# Mutating a minibinder against a DUF4258 protein, one residue at a time

The target was a bacterial DUF4258 domain-containing protein. Its binding site spanned helices and strands, mixing hydrophobic side chains with histidines, tyrosines and positively charged residues.

Target sequence: MPLEIEFSKHSLLKIDILKSHGIEITKEKIEEIIKTPDKIELGYKERLIAQKVIDEIHVLRVVYESSSEKIYVVTVYPGRRLRYEKD

The starting design was a helical minibinder of 67 residues: NSRRFMRFFRRLLKNFSPEVQRFLREQADYLEADNPDVLRTGTDAEVAAALARDMEQFAAAYLKSQQ

This is the structural model for those sequences.
């Protein structure tokens, strides 16, 4: 079955905040990261974190909840590759 | 929300108007999710600074959306 991807109000605002600070990401990019991540980690409260490199020194980390029928994007934040790719 | 997060969040919330406080309370669970590493391993000063910055950014975004 196809999975629906929904975005929390918080994640939509975060996209705008990041854009205003020079980190331009789209909902389409976030969906791509969830579908083809470099890796997935288990986060708090049974959330998942999909991670993918976005440039030479940064990754984007997408915090989401997953069920059999949908994916709910909680938030997104950038990180340095050196911090998050060592594991 | 964790006890550490709530300690800082409640203190910082007082810096905002009642309308913004209501908005930020609705976002508390998500604000905790924005910087999990600093909440786990950061000093009190680092947590306070990161959370204050996040709360100010979301408050500004909310207020801009009301225009």
């Amino acid at each position: 079955m196809p999975l629906e991807i929904e975005f929390s109000k918080h994640s939509l605002l975060k996209i705008d905040i990041l854009k205003s600070h020079g980190i331009e990401i789209t909902k389409e990019k976030i969906e791509e990261i969830i579908k083809t991540p470099d890796k997935i980690e288990l986060g708090y409260k049974e959330r998942l974190i999909a991670q993918k490199v976005i440039d030479e020194i940064h990754v984007l980390r997408v915090v989401y909840e997953s069920s059999s029928e949908k994916i709910y994007v909680v938030t997104v934040y950038p990180g340095r590759r050196l911090r998050y790719e060592k594991d | 929300n964790s006890r550490r997060f709530m300690r800082f969040f409640r203190r910082l919330l007082k810096n905002f108007s009642p309308e913004v406080q209501r908005f930020l309370r609705e976002q508390a669970d998500y604000l905790e999710a924005d910087n999990p590493d600093v909440l786990r391993t950061g000093t009190d000063a680092e947590v306070a600074a990161a959370l204050a910055r996040d709360m100010e950014q979301f408050a500004a975004a909310y207020l801009k959306s009301q225009q």

All structures and outcomes here were predicted computationally, and none was tested by experiment. Each round made one mutation in the best design so far, called the reference.

## Round 1: Phenylalanine 8 to leucine

The Leu8 form of the binder was predicted to grip the target more tightly, and became the reference. Neither side chain at this position in helix 1 made a lasting contact with the target, so the contacts did not explain the gain.

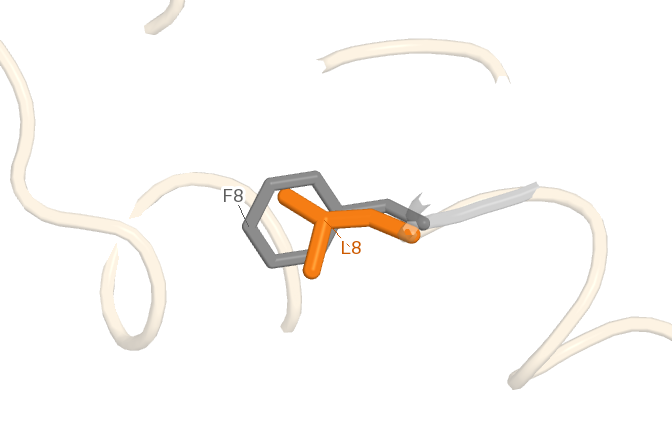
Phenylalanine 8 (old, gray) to leucine (new, orange), with no target residue (blue in other close-ups) near enough to draw. Dashes in these pictures mark polar contacts in a single prediction; some don't hold up in repeat predictions, and the text doesn't count them.

## Round 2: Proline 36 to tyrosine

With proline 36 changed to tyrosine, the binder was expected to bind more tightly, and the mutation was kept. In helix 2, proline had rested against target Tyr77. Tyrosine instead reached target Tyr44 and Val63 and hydrogen-bonded to Arg47. Binder Asp37 traded its salt bridge with target Arg83 for one with Arg61 and gained a hydrogen bond to Tyr77, while binder Arg40 no longer sat near the like-charged Arg83. Better surface coverage and charge pairing may both have helped.

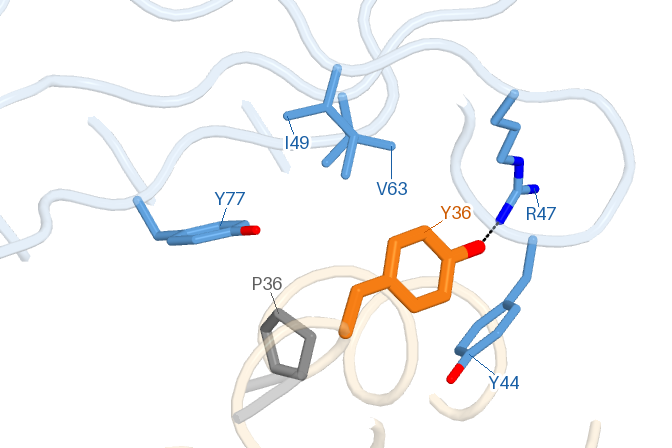
Proline 36 to tyrosine, with target Tyr44, Arg47, Ile49, Val63 and Tyr77.

## Round 3: Aspartate 34 to glutamate

When glutamate replaced aspartate 34 in the reference, predicted binding was greatly weakened. From helix 2, aspartate had hydrogen-bonded to target His10 and Thr75 and formed a salt bridge with Lys14. The variant could not be placed reliably on the target. Since glutamate kept the charge, its extra carbon probably spoiled the fit.

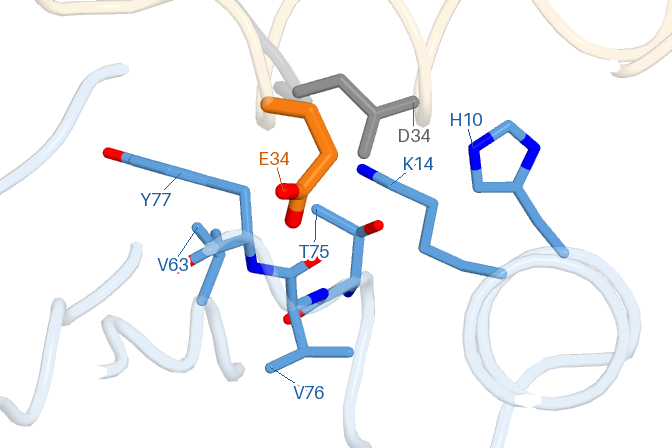
Aspartate 34 to glutamate, overlaid on the reference pose, with target His10, Lys14 and Thr75.

## Round 4: Aspartate 34 to glutamine

In the modelled complex, aspartate 34 to glutamine sharply reduced affinity, again leaving no dependable binding arrangement. Glutamine can form hydrogen bonds, but it is longer than aspartate and has no charge to pair with target Lys14. Asp34 stayed.

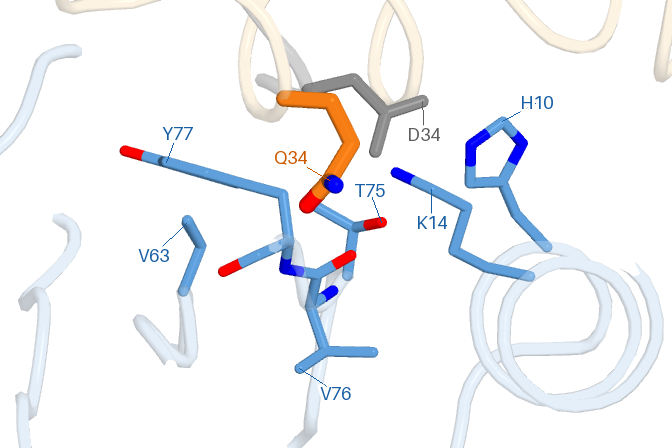
Aspartate 34 to glutamine, overlaid on the reference pose, with target His10, Lys14 and Thr75.

## Round 5: Leucine 39 to threonine

Leucine 39 to threonine was probably indistinguishable from the reference in predicted binding, and was not kept. Both side chains only grazed target Tyr44 from helix 2. Binder Tyr36 shifted its hydrogen bond from target Arg47 to the backbone of Leu42, apparently an even trade.

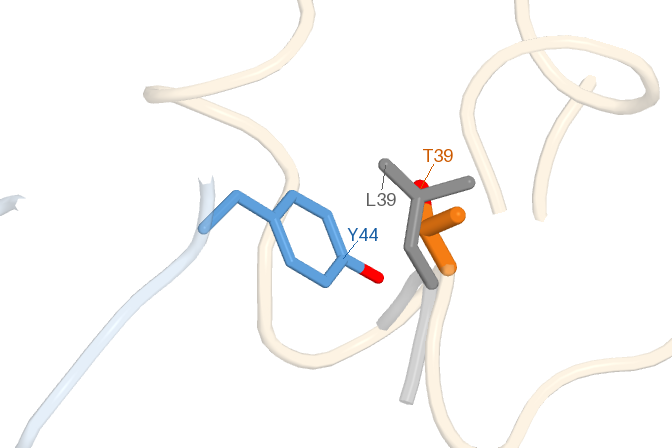
Leucine 39 to threonine, beside target Tyr44.

## Round 6: Glutamine 57 to isoleucine

Taken on its own, glutamine 57 to isoleucine appeared to strongly disfavor binding in the prediction. Glutamine, in helix 3, had lain against target Ile17 and His21, hydrogen-bonding to the latter. Isoleucine kept only Ile17. Binder Gln27 and Leu31 also lost target His10, and binder Ala61 lost Ile17, suggesting that the branched side chain disturbed how the wider interface sat.

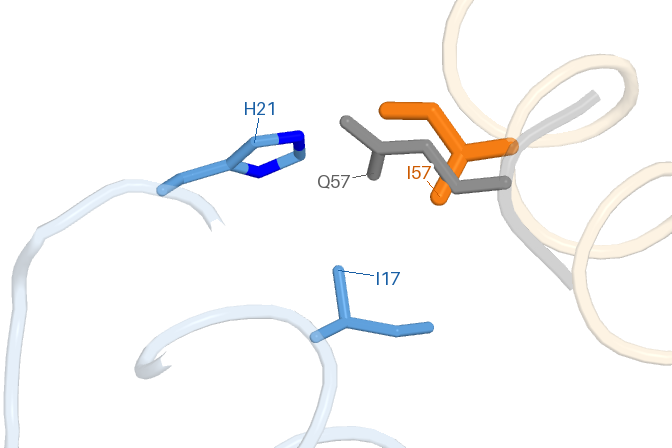
Glutamine 57 to isoleucine, with target Ile17 and His21.

## Round 7: Tyrosine 30 to glycine

The Gly30 form was predicted to hold the target more tightly, and was carried forward. Tyrosine, in helix 2, had touched target Ser8, His10 and Val74 and hydrogen-bonded to Tyr72. Glycine replaced all this with a backbone hydrogen bond to His10, and binder Arg40 gained a hydrogen bond to the backbone of target Leu42. Removing the ring may have let the helix settle closer. Binder Gln57 lost its hydrogen bond to target His21 while staying in contact, so that bond seemed dispensable.

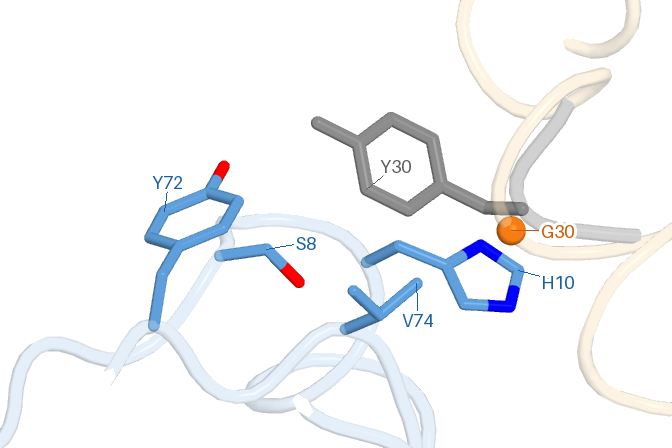
Tyrosine 30 to glycine, with target Ser8, His10, Tyr72 and Val74.

## Round 8: Alanine 48 to glutamate

With alanine 48 changed to glutamate, the binder was expected to bind about as tightly. Neither residue engaged the target steadily from this part of helix 3, so the new charge had no partner there. Alanine stayed.

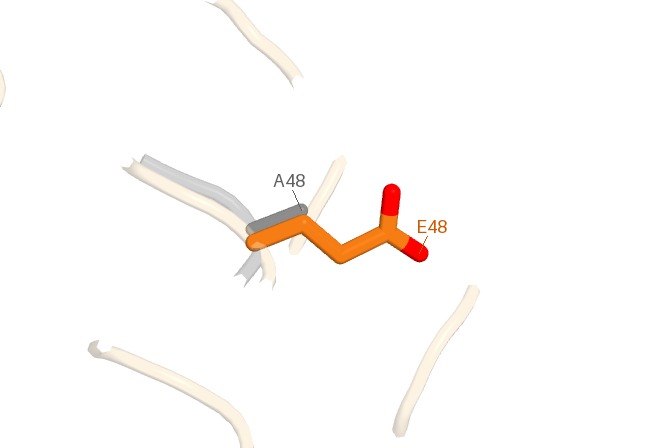
Alanine 48 to glutamate, with no target residue close enough to show.

## Round 9: Aspartate 34 to tryptophan

When tryptophan replaced aspartate 34, computed binding fell steeply, and the binder's placement became uncertain. The bulky, uncharged ring presumably could not reproduce aspartate's links to target His10, Lys14 and Thr75.

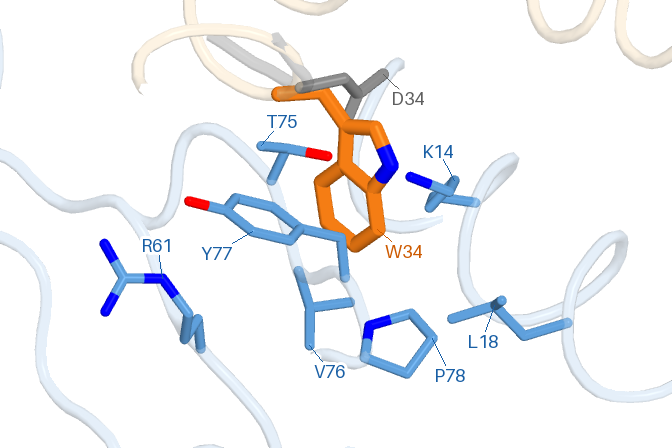
Aspartate 34 to tryptophan, overlaid on the reference pose, with target Lys14, Arg61, Thr75 and Tyr77.

## Round 10: Tyrosine 36 to phenylalanine

In the modelled complex, tyrosine 36 to phenylalanine was roughly affinity-neutral, so tyrosine stayed. Losing the hydroxyl removed the hydrogen bond to target Arg47, but the ring still met Gly43 and Tyr44 and now reached Ile49 instead of Val63. This suggested that the aromatic ring mattered more than its hydroxyl.

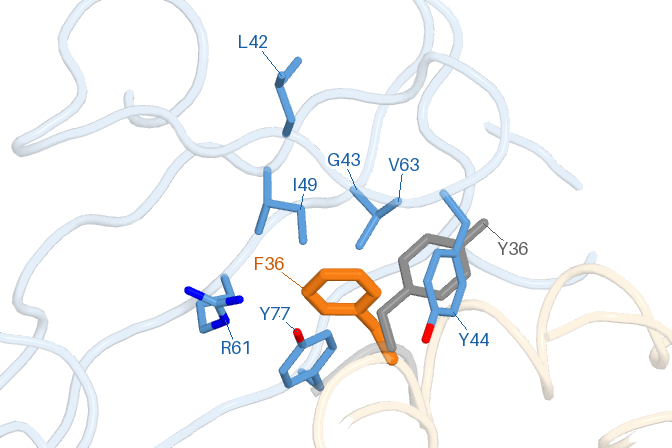
Tyrosine 36 to phenylalanine, with target Gly43, Tyr44, Ile49 and Val63.

## Round 11: Phenylalanine 58 to methionine

Phenylalanine 58 to methionine probably matched the reference in predicted binding, and was not adopted. The ring, in helix 3, had nestled against target His10, Leu13, Lys14 and Ile17. Methionine retained all but Lys14, so a flexible hydrophobic chain seemed an adequate substitute.

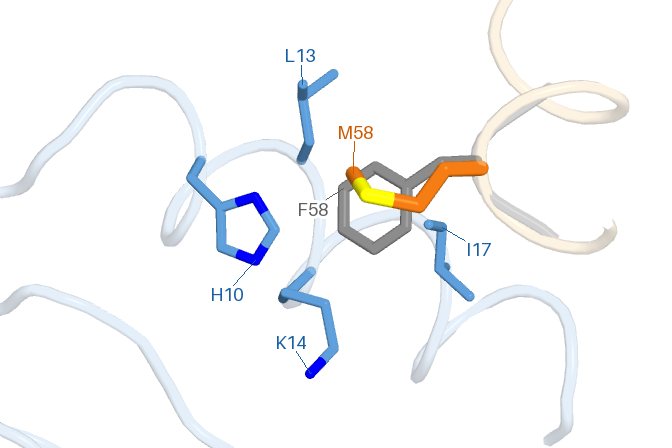
Phenylalanine 58 to methionine, with target His10, Leu13, Lys14 and Ile17.

## Round 12: Glutamate 32 to glycine

By itself, glutamate 32 to glycine appeared to disfavor modelled binding. Glutamate had formed a salt bridge from helix 2 to Lys45 in a target loop, whereas glycine merely brushed Tyr44. Binder Gly30 and Tyr36 also lost their hydrogen bonds to the target. The missing charge was a plausible cause, perhaps along with a floppier helix.

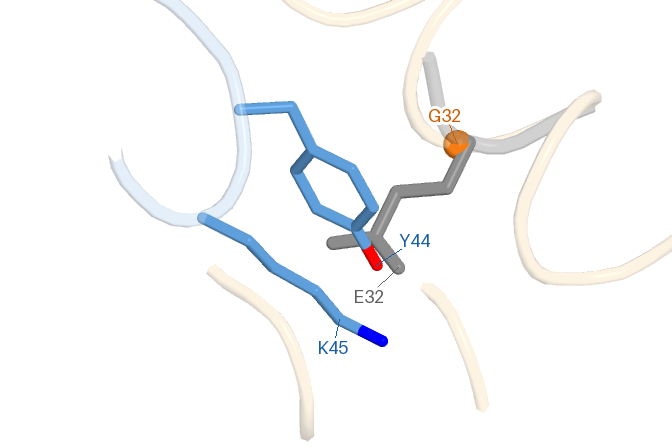
Glutamate 32 to glycine, with target Tyr44 and Lys45.

## Round 13: Arginine 40 to lysine

The Lys40 form was predicted to grip about as tightly, and arginine was retained. Lysine gave up the hydrogen bond from helix 2 to the backbone of target Leu42 and only skimmed Tyr44, implying that this bond contributed little.

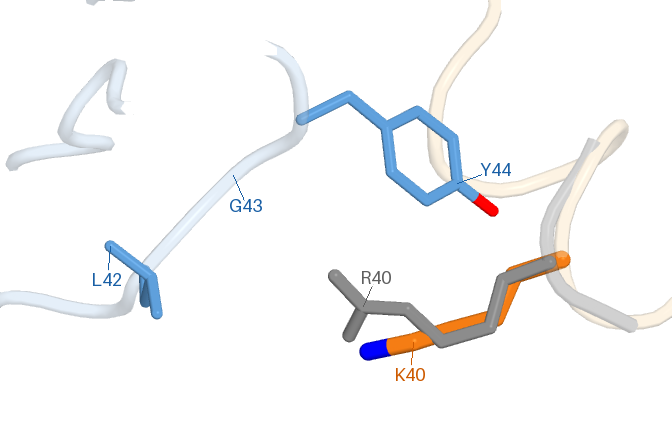
Arginine 40 to lysine, with target Leu42, Gly43 and Tyr44.

## Round 14: Alanine 61 to methionine

With alanine 61 changed to methionine, expected binding was about the same, so alanine stayed. The longer side chain in helix 3 reached target Leu13 as well as Ile17, but the added hydrophobic contact brought no evident benefit.

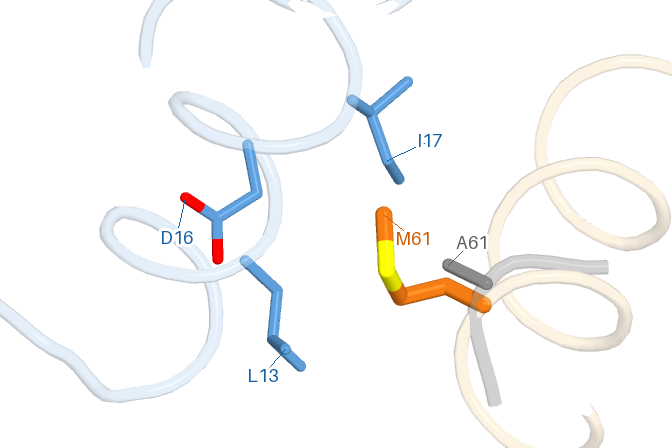
Alanine 61 to methionine, with target Leu13, Asp16 and Ile17.

## Round 15: Alanine 33 to isoleucine

When isoleucine replaced alanine 33, predicted binding was greatly weakened. Alanine, in helix 2, had sat lightly over the target's strands. Isoleucine pressed against target Arg47, Val63 and Thr75, but binder Asp29 lost its salt bridges to target Lys45 and Arg47, and binder Gly30 its hydrogen bond to His10. The new packing seemingly displaced more valuable interactions.

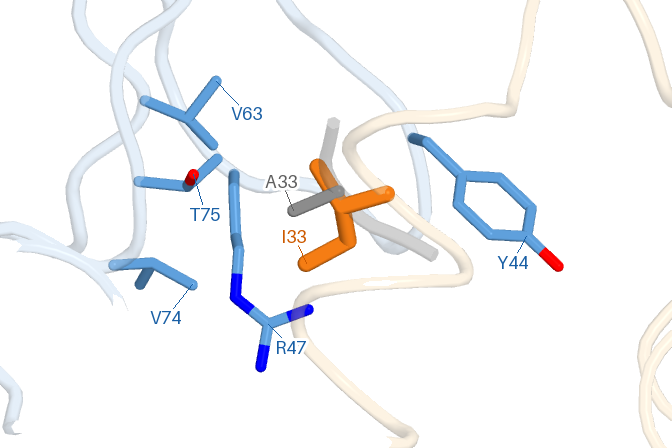
Alanine 33 to isoleucine, with target Arg47, Val63, Val74 and Thr75.

## Round 16: Alanine 33 to tryptophan

In the modelled complex, alanine 33 to tryptophan was roughly affinity-neutral, and was not kept. The ring spread across target Gly43, Tyr44, Arg47, Ile49, Val63 and Val74. Binder Gly30 and Tyr36 lost their hydrogen bonds to target His10 and Arg47, but binder Asp29 kept its salt bridges. Size alone therefore could not explain the isoleucine result, and branching next to the backbone may have been the problem.

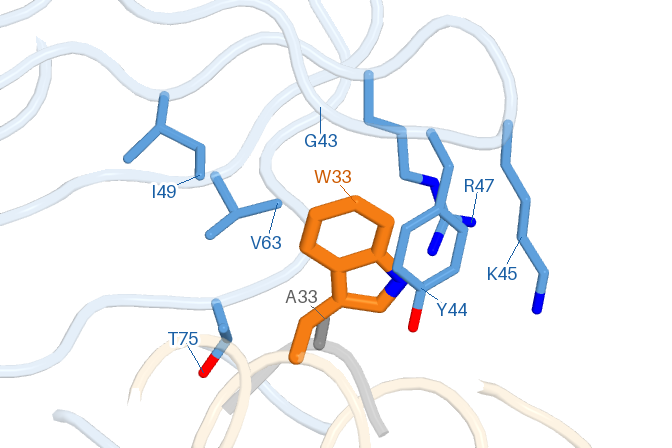
Alanine 33 to tryptophan, with target Gly43, Tyr44, Arg47, Ile49 and Val63.

## The final design

The best design combined phenylalanine 8 to leucine, proline 36 to tyrosine and tyrosine 30 to glycine. It was predicted to bind far better than the start, with a confidently modelled interface.

Final sequence: NSRRFMRLFRRLLKNFSPEVQRFLREQADGLEADNYDVLRTGTDAEVAAALARDMEQFAAAYLKSQQ

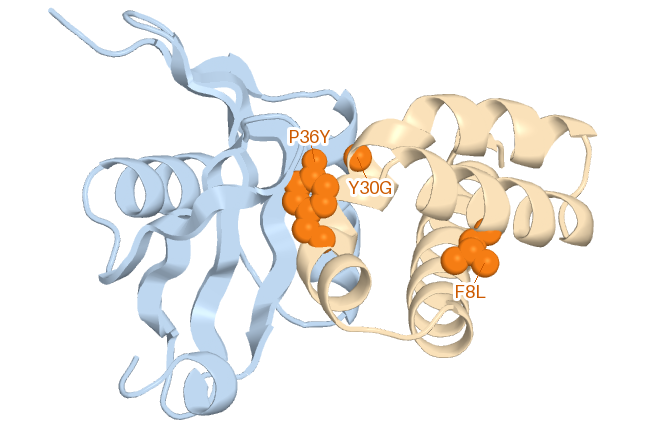
The final complex, with the target pale blue, the binder pale orange and the mutated side chains as orange spheres.

## What this target wanted from a binder

The predictions favored an acidic helix 2 facing the target's positive charges. Binder Asp34, held by target His10, Lys14 and Thr75, tolerated none of the replacements tried, even glutamate. Binder Glu32 paired with target Lys45, while binder Asp29 and Asp37 formed further salt bridges, though neither was mutated.

They also favored an aromatic ring at binder position 36, glycine over tyrosine at 30 and, for unclear reasons, leucine at 8. In helix 3, they favored Gln57 against target Ile17 and His21, with hydrophobic phenylalanine or methionine at 58.

The changes to avoid were a longer side chain at 34, glycine at 32, and isoleucine at 33 or 57. Extra contact alone, as with binder Trp33 or Met61, did not improve predicted binding.